Side-chain changes in an antibody Fv against a DUF4911 domain-containing protein

The binder covered a stretch of β-strand, an adjacent helix and nearby loops on a DUF4911 domain-containing protein from Desulfocapsaceae. All structures were modelled, and every effect on binding was calculated rather than measured.

Target: MAVLKTQYLRISKDKFHYLKFILEGYDNLAILSSFDNNGVVVLRYPDGLSRELFELLESIAVDIGPGF

Starting Fv: VH: QVQLVESGGNVVQPGRSLRLSCTASGFTFSKADMHWVRQAPDKGLEWVAIILSDGNKKFYADSVKGRFTISRDNSKDTLYLQMNSLRAEDTAVYYCAKTHMLGLGQEDDVVWGQGTTVTVSS VL: DIQMTQSPSTLSASVGDRVTITCRASQSIYKILAWYQQKPGKAPKLLIYKADNLESGVPSRFSGSGSGTEFTLTISGLQPDDFATYYCQQNIKLMTFGQGTKVEIK

Modelled complex:
């Protein structure tokens, strides 16, 4: 059983489904476990995939970045 | 290592303008969201403004909206705050601060400069 | 806006004491809370990030706990260097701070 890590992100409220779609396209590199009115998502991911996950997130950060 | 250095603080009369600068080093400036935070004498910390990493989105505290403009020059790794129509209540130490885009930060998610002092007095 | 409320506002303590400062958020901020120490004339210094992670170089007598809306900063065995003002801060939305807790020598 892989150990799952938790990462919090702040994204634009209208980008949740886009982020979910991207993560599903990368073999669910991380699982979106919650989304709230502040645009906060909680990602759960295997420790061994940290590098791949953060590289992906940085590549799309401008596209999904927060509106306050 | 991450370093933020503010400059441009001065003593000015009410109604005048002042421009602050914050020079960044030790991180990829274009991948950071940048903030101004101020602290009036013997008071707590007050967030002032944010500009997102690509310079397109800007947000302000109600107390400064319409008078202050935040901007950045990613080619010079520099953050700016243009302060117009200054009031006595704007007297404070002004800090620049960085956060990671999306909140992806590690132990240094929010990093502060040392501050520059603005005094608005007649 | 997410309001951050600290208690107490002022705390008198002696060297060696265990002190506890609490911070409440007006809505859940998960664990996205930082604690800062500030001495007069100095910039705030990060102590704790993500509620319970000790910043590099900070003494182990500092610890944080909590999630959701209630958070605690604890100093075990207070030292002379620890007399300062402490702030909590959330960064899940537009940044906001607690009003501060001044720890004074008794």
């Amino acid at each position: 059983m892989a150990v799952l890590k938790t990462q919090y992100l702040r994204i634009s409220k209208d980008k949740f489904h886009y982020l979910k779609f991207i993560l599903e396209g990368y073999d669910n590199l991380a699982i979106l476990s919650s989304f709230d009115n502040n645009g906060v998502v909680v990602l759960r991911y295997p420790d061994g995939l940290s590098r791949e996950l953060f590289e992906l997130l940085e590549s799309i950060a401008v596209d999904i970045g927060p509106g306050f | 290592q991450v370093q933020l250095v503010e400059s441009g603080g001065n003593v000015v009369q009410p109604g005048r303008s002042l421009r602050l600068s914050c020079t960044a080093s030790g991180f990829t400036f274009s991948k950071a969201d940048m903030h101004w935070v101020r602290q009036a004498p013997d008071k707590g910390l007050e967030w002032v403004a944010i500009i997102l990493s690509d310079g397109n989105k800007k947000f302000y505290a109600d107390s400064v909206k319409g008078r202050f403009t935040i901007s950045r020059d990613n080619s010079k790794d520099t953050l700016y705050l243009q302060m117009n129509s200054l009031r006595a209540e704007d007297t404070a130490v002004y800090y620049c601060a960085k956060t990671h885009m999306l909140g992806l930060g590690q132990e240094d998610d929010v990093v502060w400069g040392q501050g520059t002092t603005v005094t608005v007095s007649s | 806006d997410i309001q951050m409320t600290q208690s107490p506002s002022t705390l008198s303590a002696s060297v060696g004491d265990r002190v506890t400062i609490t911070c409440r958020a007006s809505q859940s901020i998960y664990k996205i809370l930082a604690w800062y120490q500030q001495k007069p004339g100095k910039a705030p210094k990060l102590l704790i990030y993500k509620a319970d992670n000790l910043e590099s170089g900070v003494p182990s007598r500092f610890s944080g706990s909590g999630s959701g809306t209630e958070f605690t900063l604890t100093i075990s065995g207070l030292q002379p260097d620890d007399f300062a003002t402490y702030y909590c801060q959330q960064n899940i939305k537009l940044m906001t701070f607690g009003q501060g807790t001044k720890v004074e020598i008794k």

Heavy- and light-chain residues carry the prefixes H: and L:, and target residues have none. Numbering is sequential along each chain, not by an antibody scheme. Each variant was built on and compared with the parent sequence, the best design up to that point.

The first variant was L:S28G + L:N91R. The serine grazed N38, and the asparagine made a backbone hydrogen bond to R10. The pair was predicted to be beneficial and became the parent sequence. Neither new residue kept a steady contact, but H:L104 gained a backbone bond with Y8 and H:Q106 a bond to Q7, while L:Q27 lost its bond to N38. The benefit may have been indirect.

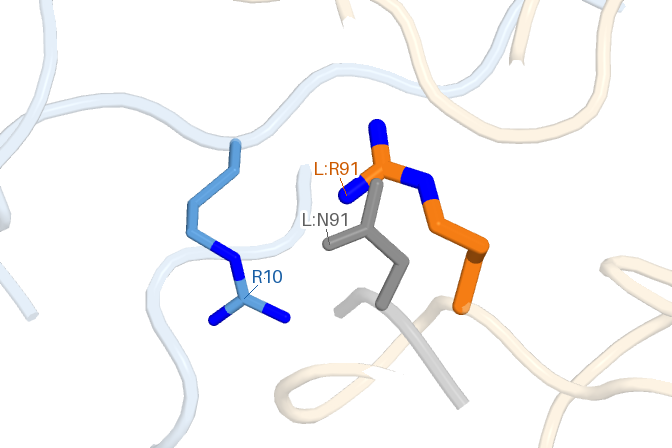
L:N91R near R10, with the old side chain gray, the new one orange and the target blue. Dashes in these pictures mark polar contacts in a single prediction; some don't hold up in repeat predictions, and the text doesn't count them.

In H:K31Y + H:F59W + H:L102F, the lysine had brushed E58, the phenylalanine lay against F68, and the leucine touched A61 and I64 while pairing backbones with R10. This variant came out behind in the prediction. H:Y31 reached V62, H:W59 stayed on F68, and H:F102 added L9 and L57, so the contacts did not explain the decline.

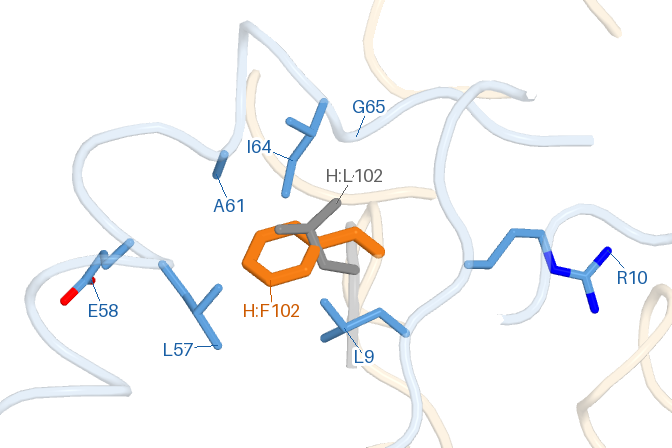
H:L102F among L9, R10, L57, A61 and I64.

H:K57Y + H:F59L + L:Y30N replaced a lysine skimming G67 and F68, the ring on F68, and a tyrosine that covered Y8, V40 and V42 and hydrogen-bonded to D36. The calculation strongly disfavored it and could not place it reliably. Removing aromatic rings from separate patches at once may have cost too much.

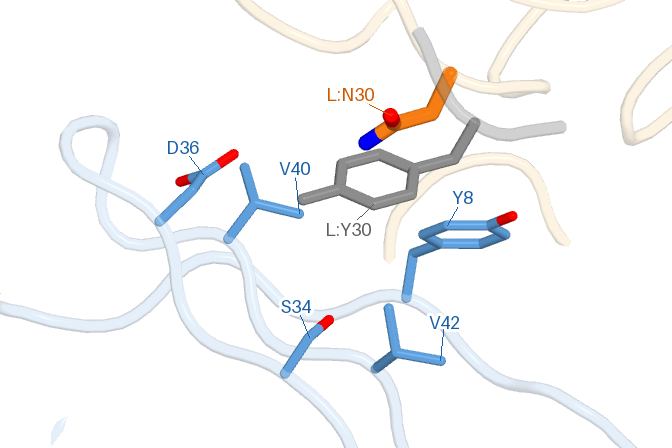
L:Y30N beside Y8, D36, V40 and V42.

L:Y30N appeared again in H:L52N + H:G103N + L:Y30N. The leucine had rested on F68, and the glycine lay loosely along Q7 to L9. The combination was predicted to be neutral. H:N52 still met F68, H:N103 had no lasting contact, and L:N30 kept only Y8. New contacts from L:Q27 and L:I92 to N38 perhaps compensated, and the tyrosine was evidently dispensable in this setting.

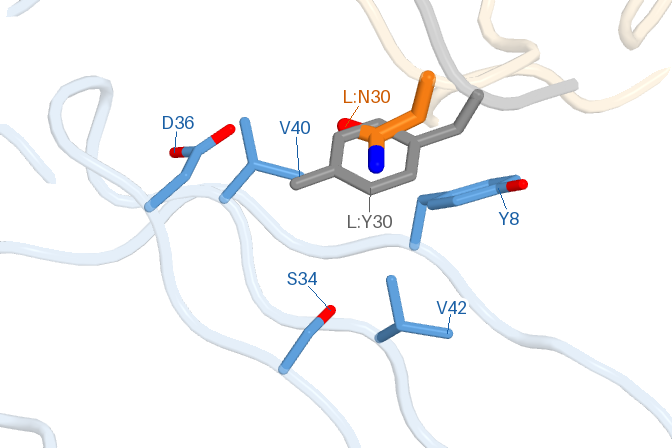
L:Y30N with Y8, S34, D36 and V40.

H:L52Y + H:L102K + H:L104F altered the leucines on F68, on A61 and I64, and along Y8 to R10. It was expected to be a much weaker binder, and its placement was uncertain. A charge in the nonpolar site at H:102 was one plausible cause, crowding by the rings another.

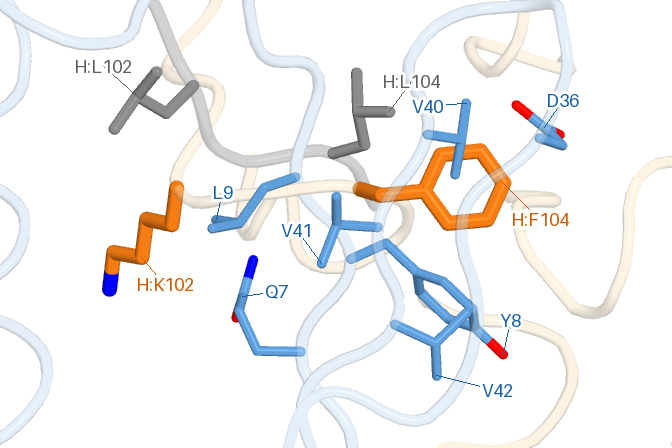
H:L104F and H:L102K near Q7, Y8, L9 and V40, with the variant overlaid on the parent's pose.

H:K57N + L:Y30P + L:I92V changed the lysine near F68, the tyrosine bonded to D36, and an isoleucine that touched V40 and bonded to R10 through the backbone. The prediction put it behind the parent sequence. H:N57 made no steady contact, L:P30 retained only Y8, and L:V92 kept the R10 bond but traded V40 for N38. Thinner coverage of V40 may have contributed.

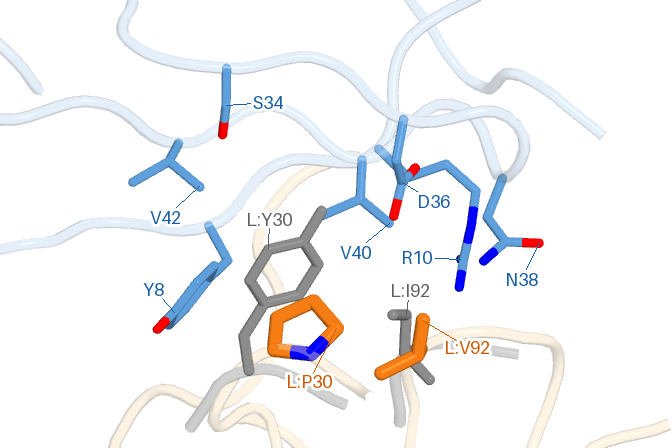
L:Y30P and L:I92V near Y8, R10, D36, N38 and V40.

H:L104P + H:Q106E replaced the residues hydrogen-bonded to the Y8 backbone and to Q7. It was predicted to be highly deleterious, and no dependable complex emerged. Proline has no amide hydrogen to donate, which could have weakened pairing with the strand, though the glutamate's share was unknown.

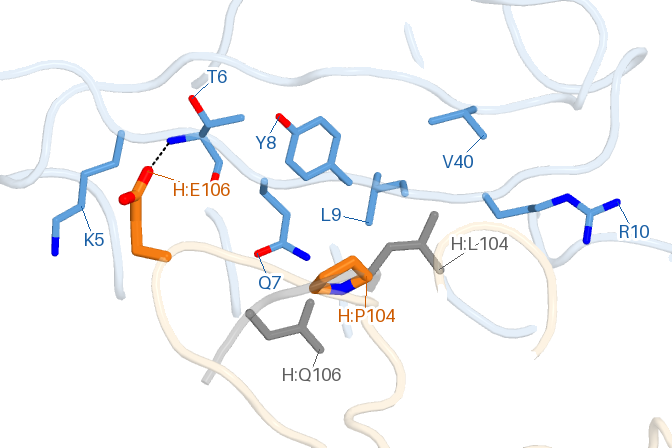
H:L104P and H:Q106E along Q7, Y8, L9 and R10.

H:S30K changed a serine with no regular target contact. It came out level in the prediction. The lysine found no partner either, as expected for a position outside the interface.

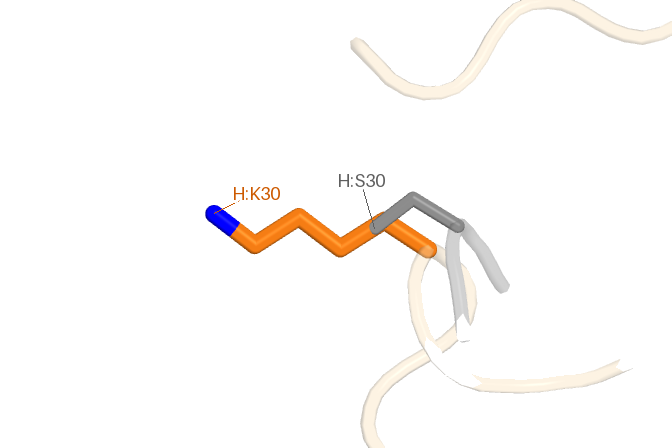
H:S30K, with no target residue close enough to draw.

H:L104R + L:I92V changed the leucine along Y8 to R10 and the isoleucine on V40. The calculation heavily disfavored the pair and left its position unresolved. Since L:I92V had appeared in a variant that still docked, suspicion fell on the arginine, a positive charge near L9 and R10.

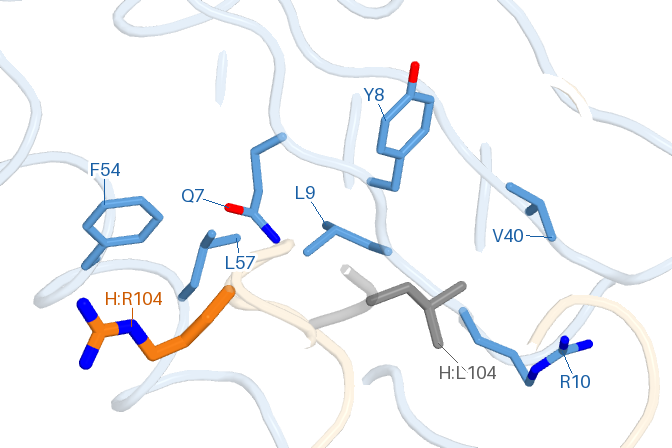
H:L104R near Y8, L9, R10 and V40, with the variant overlaid on the parent's pose.

H:K31N + H:L104K + L:K93D replaced that leucine again, along with lysines lightly touching E58 (H:K31) and R10 and N38 (L:K93). Much weaker binding was expected, with no trustworthy model of the complex. This again suggested that H:104 suited a charge poorly, though the change was not isolated.

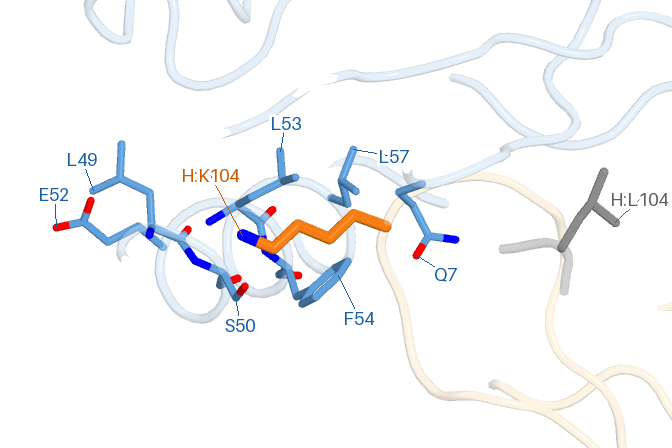
H:L104K near Q7, L53, F54 and L57, with the variant overlaid on the parent's pose.

H:L102F + L:Y30R + L:I32V altered the leucine on A61 and I64, the tyrosine over Y8, D36 and V40, and an isoleucine on Y8. It was predicted to be deleterious. H:F102 gained L9 and L57 but lost I64, and L:V32 stayed on Y8. L:R30 formed a salt bridge with D36 and bonded to S34, yet left V40 and V42. The polar gains may not have repaid the lost nonpolar contact.

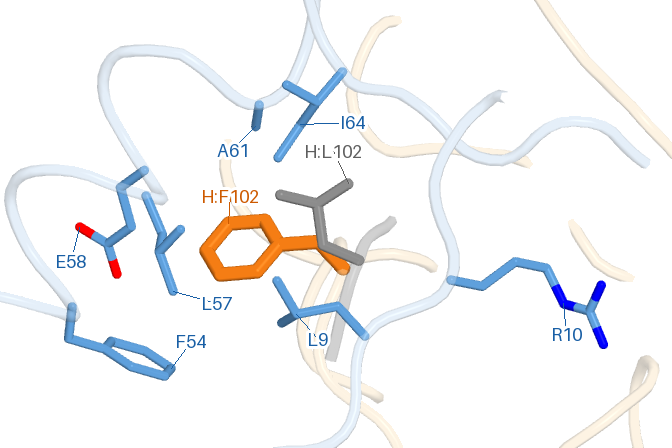
H:L102F among L9, R10, L57, A61 and I64.

H:S53G removed a side chain that had no steady hold on the target. The calculation showed no preference. The glycine also stayed clear, and added contacts from H:K31 to E58 and H:K57 to G67 apparently mattered little.

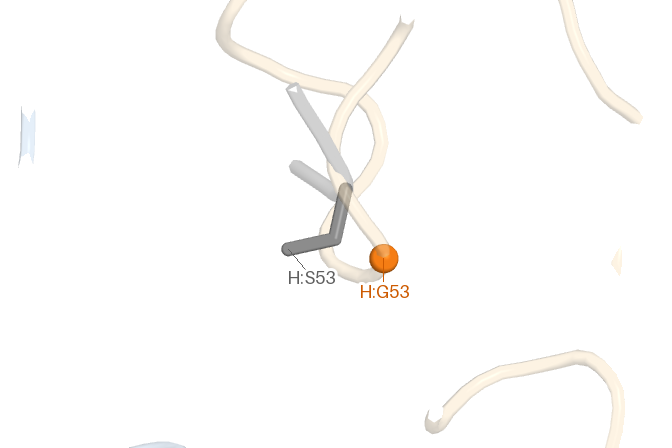
H:S53G, with no target residue within drawing range.

H:L102P replaced the leucine that touched A61 and I64 and paired with the R10 backbone. On its own it fell far behind in the prediction and could not be docked with confidence. Proline probably disrupted that backbone bond and the shape of the loop.

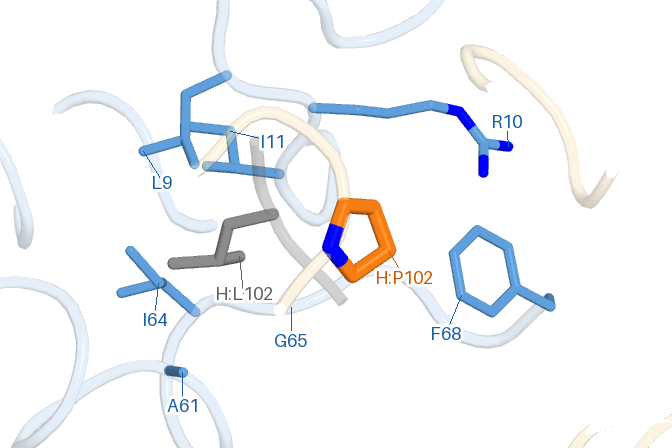
H:L102P near L9, R10, A61 and I64.

H:G103Y put a ring on the glycine lying loosely beside Q7, Y8 and L9. It was expected to be a stronger binder and became the parent sequence. The tyrosine nestled against L9, F54, L57 and E58 and hydrogen-bonded to E58, while H:L102 gained L9. It likely filled a hydrophobic space between strand and helix that neither glycine nor the earlier asparagine could.

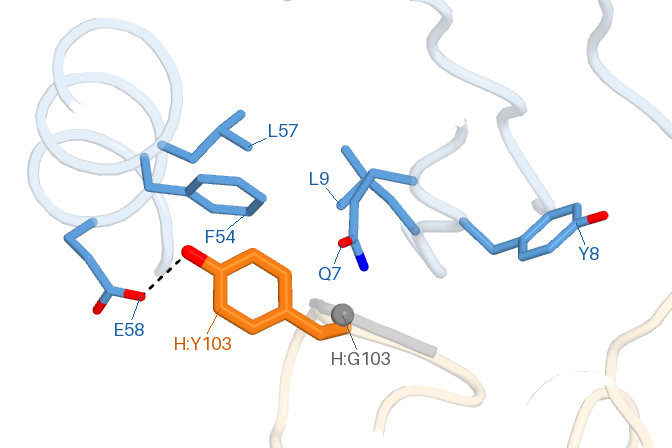
H:G103Y among L9, F54, L57 and E58.

In H:L104P + L:Y30R, the leucine had bonded to the Y8 backbone and touched Y8 to R10 and V40, and the tyrosine had spanned Y8, D36, V40 and V42. The calculation disfavored the pair. H:P104 stayed on the strand but lost the backbone bond and V40, and H:Y103 lost L57. L:R30 made a salt bridge with D36 and bonds to the S34 and V40 backbones, apparently too little to compensate. Unlike the earlier H:L104P variant, this one docked, perhaps anchored by H:Y103.

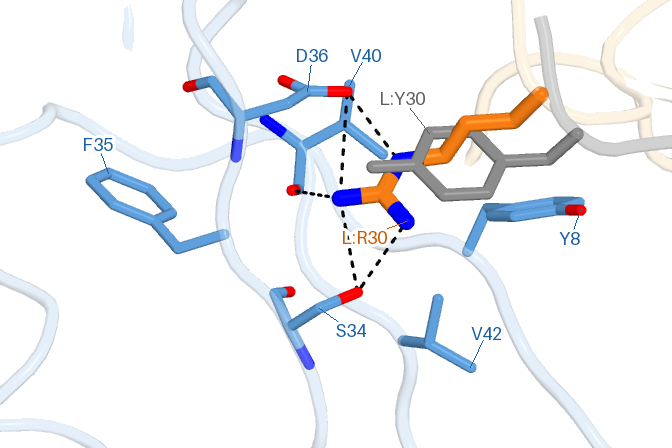
L:Y30R near Y8, S34, D36 and V40.

H:L102N + H:Y103S + H:L104E made polar the residues that together covered the strand and the helix face from F54 to I64. The set was predicted to be severely deleterious and gave no credible binding geometry, probably because the loop had lost its hydrophobic core.

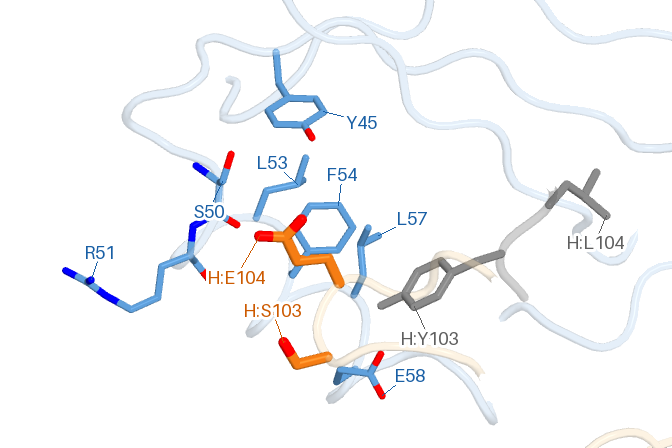
H:L104E and H:Y103S near L53, F54, L57 and E58, with the variant overlaid on the parent's pose.

H:D54N + L:G28S + L:K31E changed an aspartate and a glycine without steady contacts, restoring the original serine, and a lysine that grazed Y8. It came out ahead in the prediction and was kept. L:E31 lay against Y8 and hydrogen-bonded to it, while H:N54 and L:S28 remained unengaged. L:I92 gained N38, but L:Y30 lost V42 and L:K50 its bond to T6. The glutamate was a plausible contributor, though never tested alone.

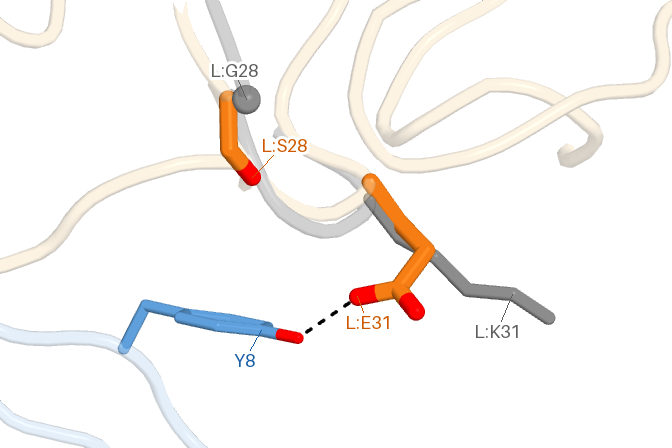
L:K31E and L:G28S, shown with Y8.

That variant was the best overall, carrying H:D54N + H:G103Y + L:K31E + L:N91R. It was predicted to bind far better than the starting design, with moderate confidence in the modelled interface.

Final Fv: VH: QVQLVESGGNVVQPGRSLRLSCTASGFTFSKADMHWVRQAPDKGLEWVAIILSNGNKKFYADSVKGRFTISRDNSKDTLYLQMNSLRAEDTAVYYCAKTHMLYLGQEDDVVWGQGTTVTVSS VL: DIQMTQSPSTLSASVGDRVTITCRASQSIYEILAWYQQKPGKAPKLLIYKADNLESGVPSRFSGSGSGTEFTLTISGLQPDDFATYYCQQRIKLMTFGQGTKVEIK

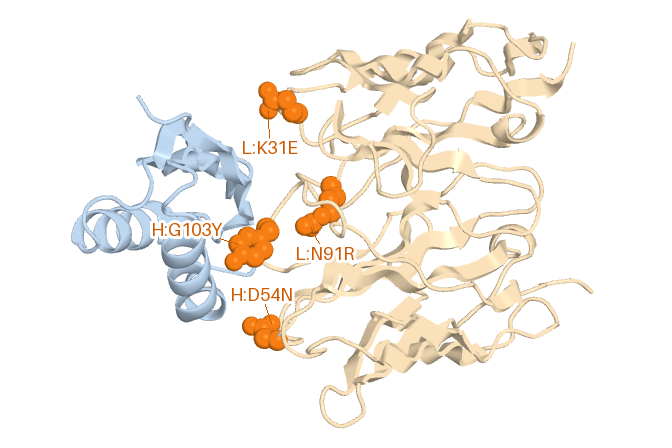
The whole final complex, with the target pale blue, the binder pale orange and side chains that differ from the start as orange spheres.

For this target, the predictions favored a hydrophobic heavy-chain CDR3 between strand and helix. H:Y103 had the clearest support, with its ring against L9, F54 and L57 and a hydrogen bond to E58. On either side, leucine was preferred at H:102 and H:104, which paired with the R10 and Y8 backbones. Proline at H:102 was strongly disfavored by itself, and every combination placing a charge or phenylalanine at either position, or proline at H:104, fell behind.

Around this core, the favored design covered F68 with nonpolar H:I50, H:L52, H:F59 and L:L94, and V40 with L:I92. It surrounded Y8 with L:Y30, L:I32 and the hydrogen-bond acceptor L:E31. Variants that swapped L:Y30 for an arginine bridging to D36 were disfavored, so a new salt bridge was no guarantee of improvement. The changes tried at H:30 and H:53, away from the target, made no predicted difference.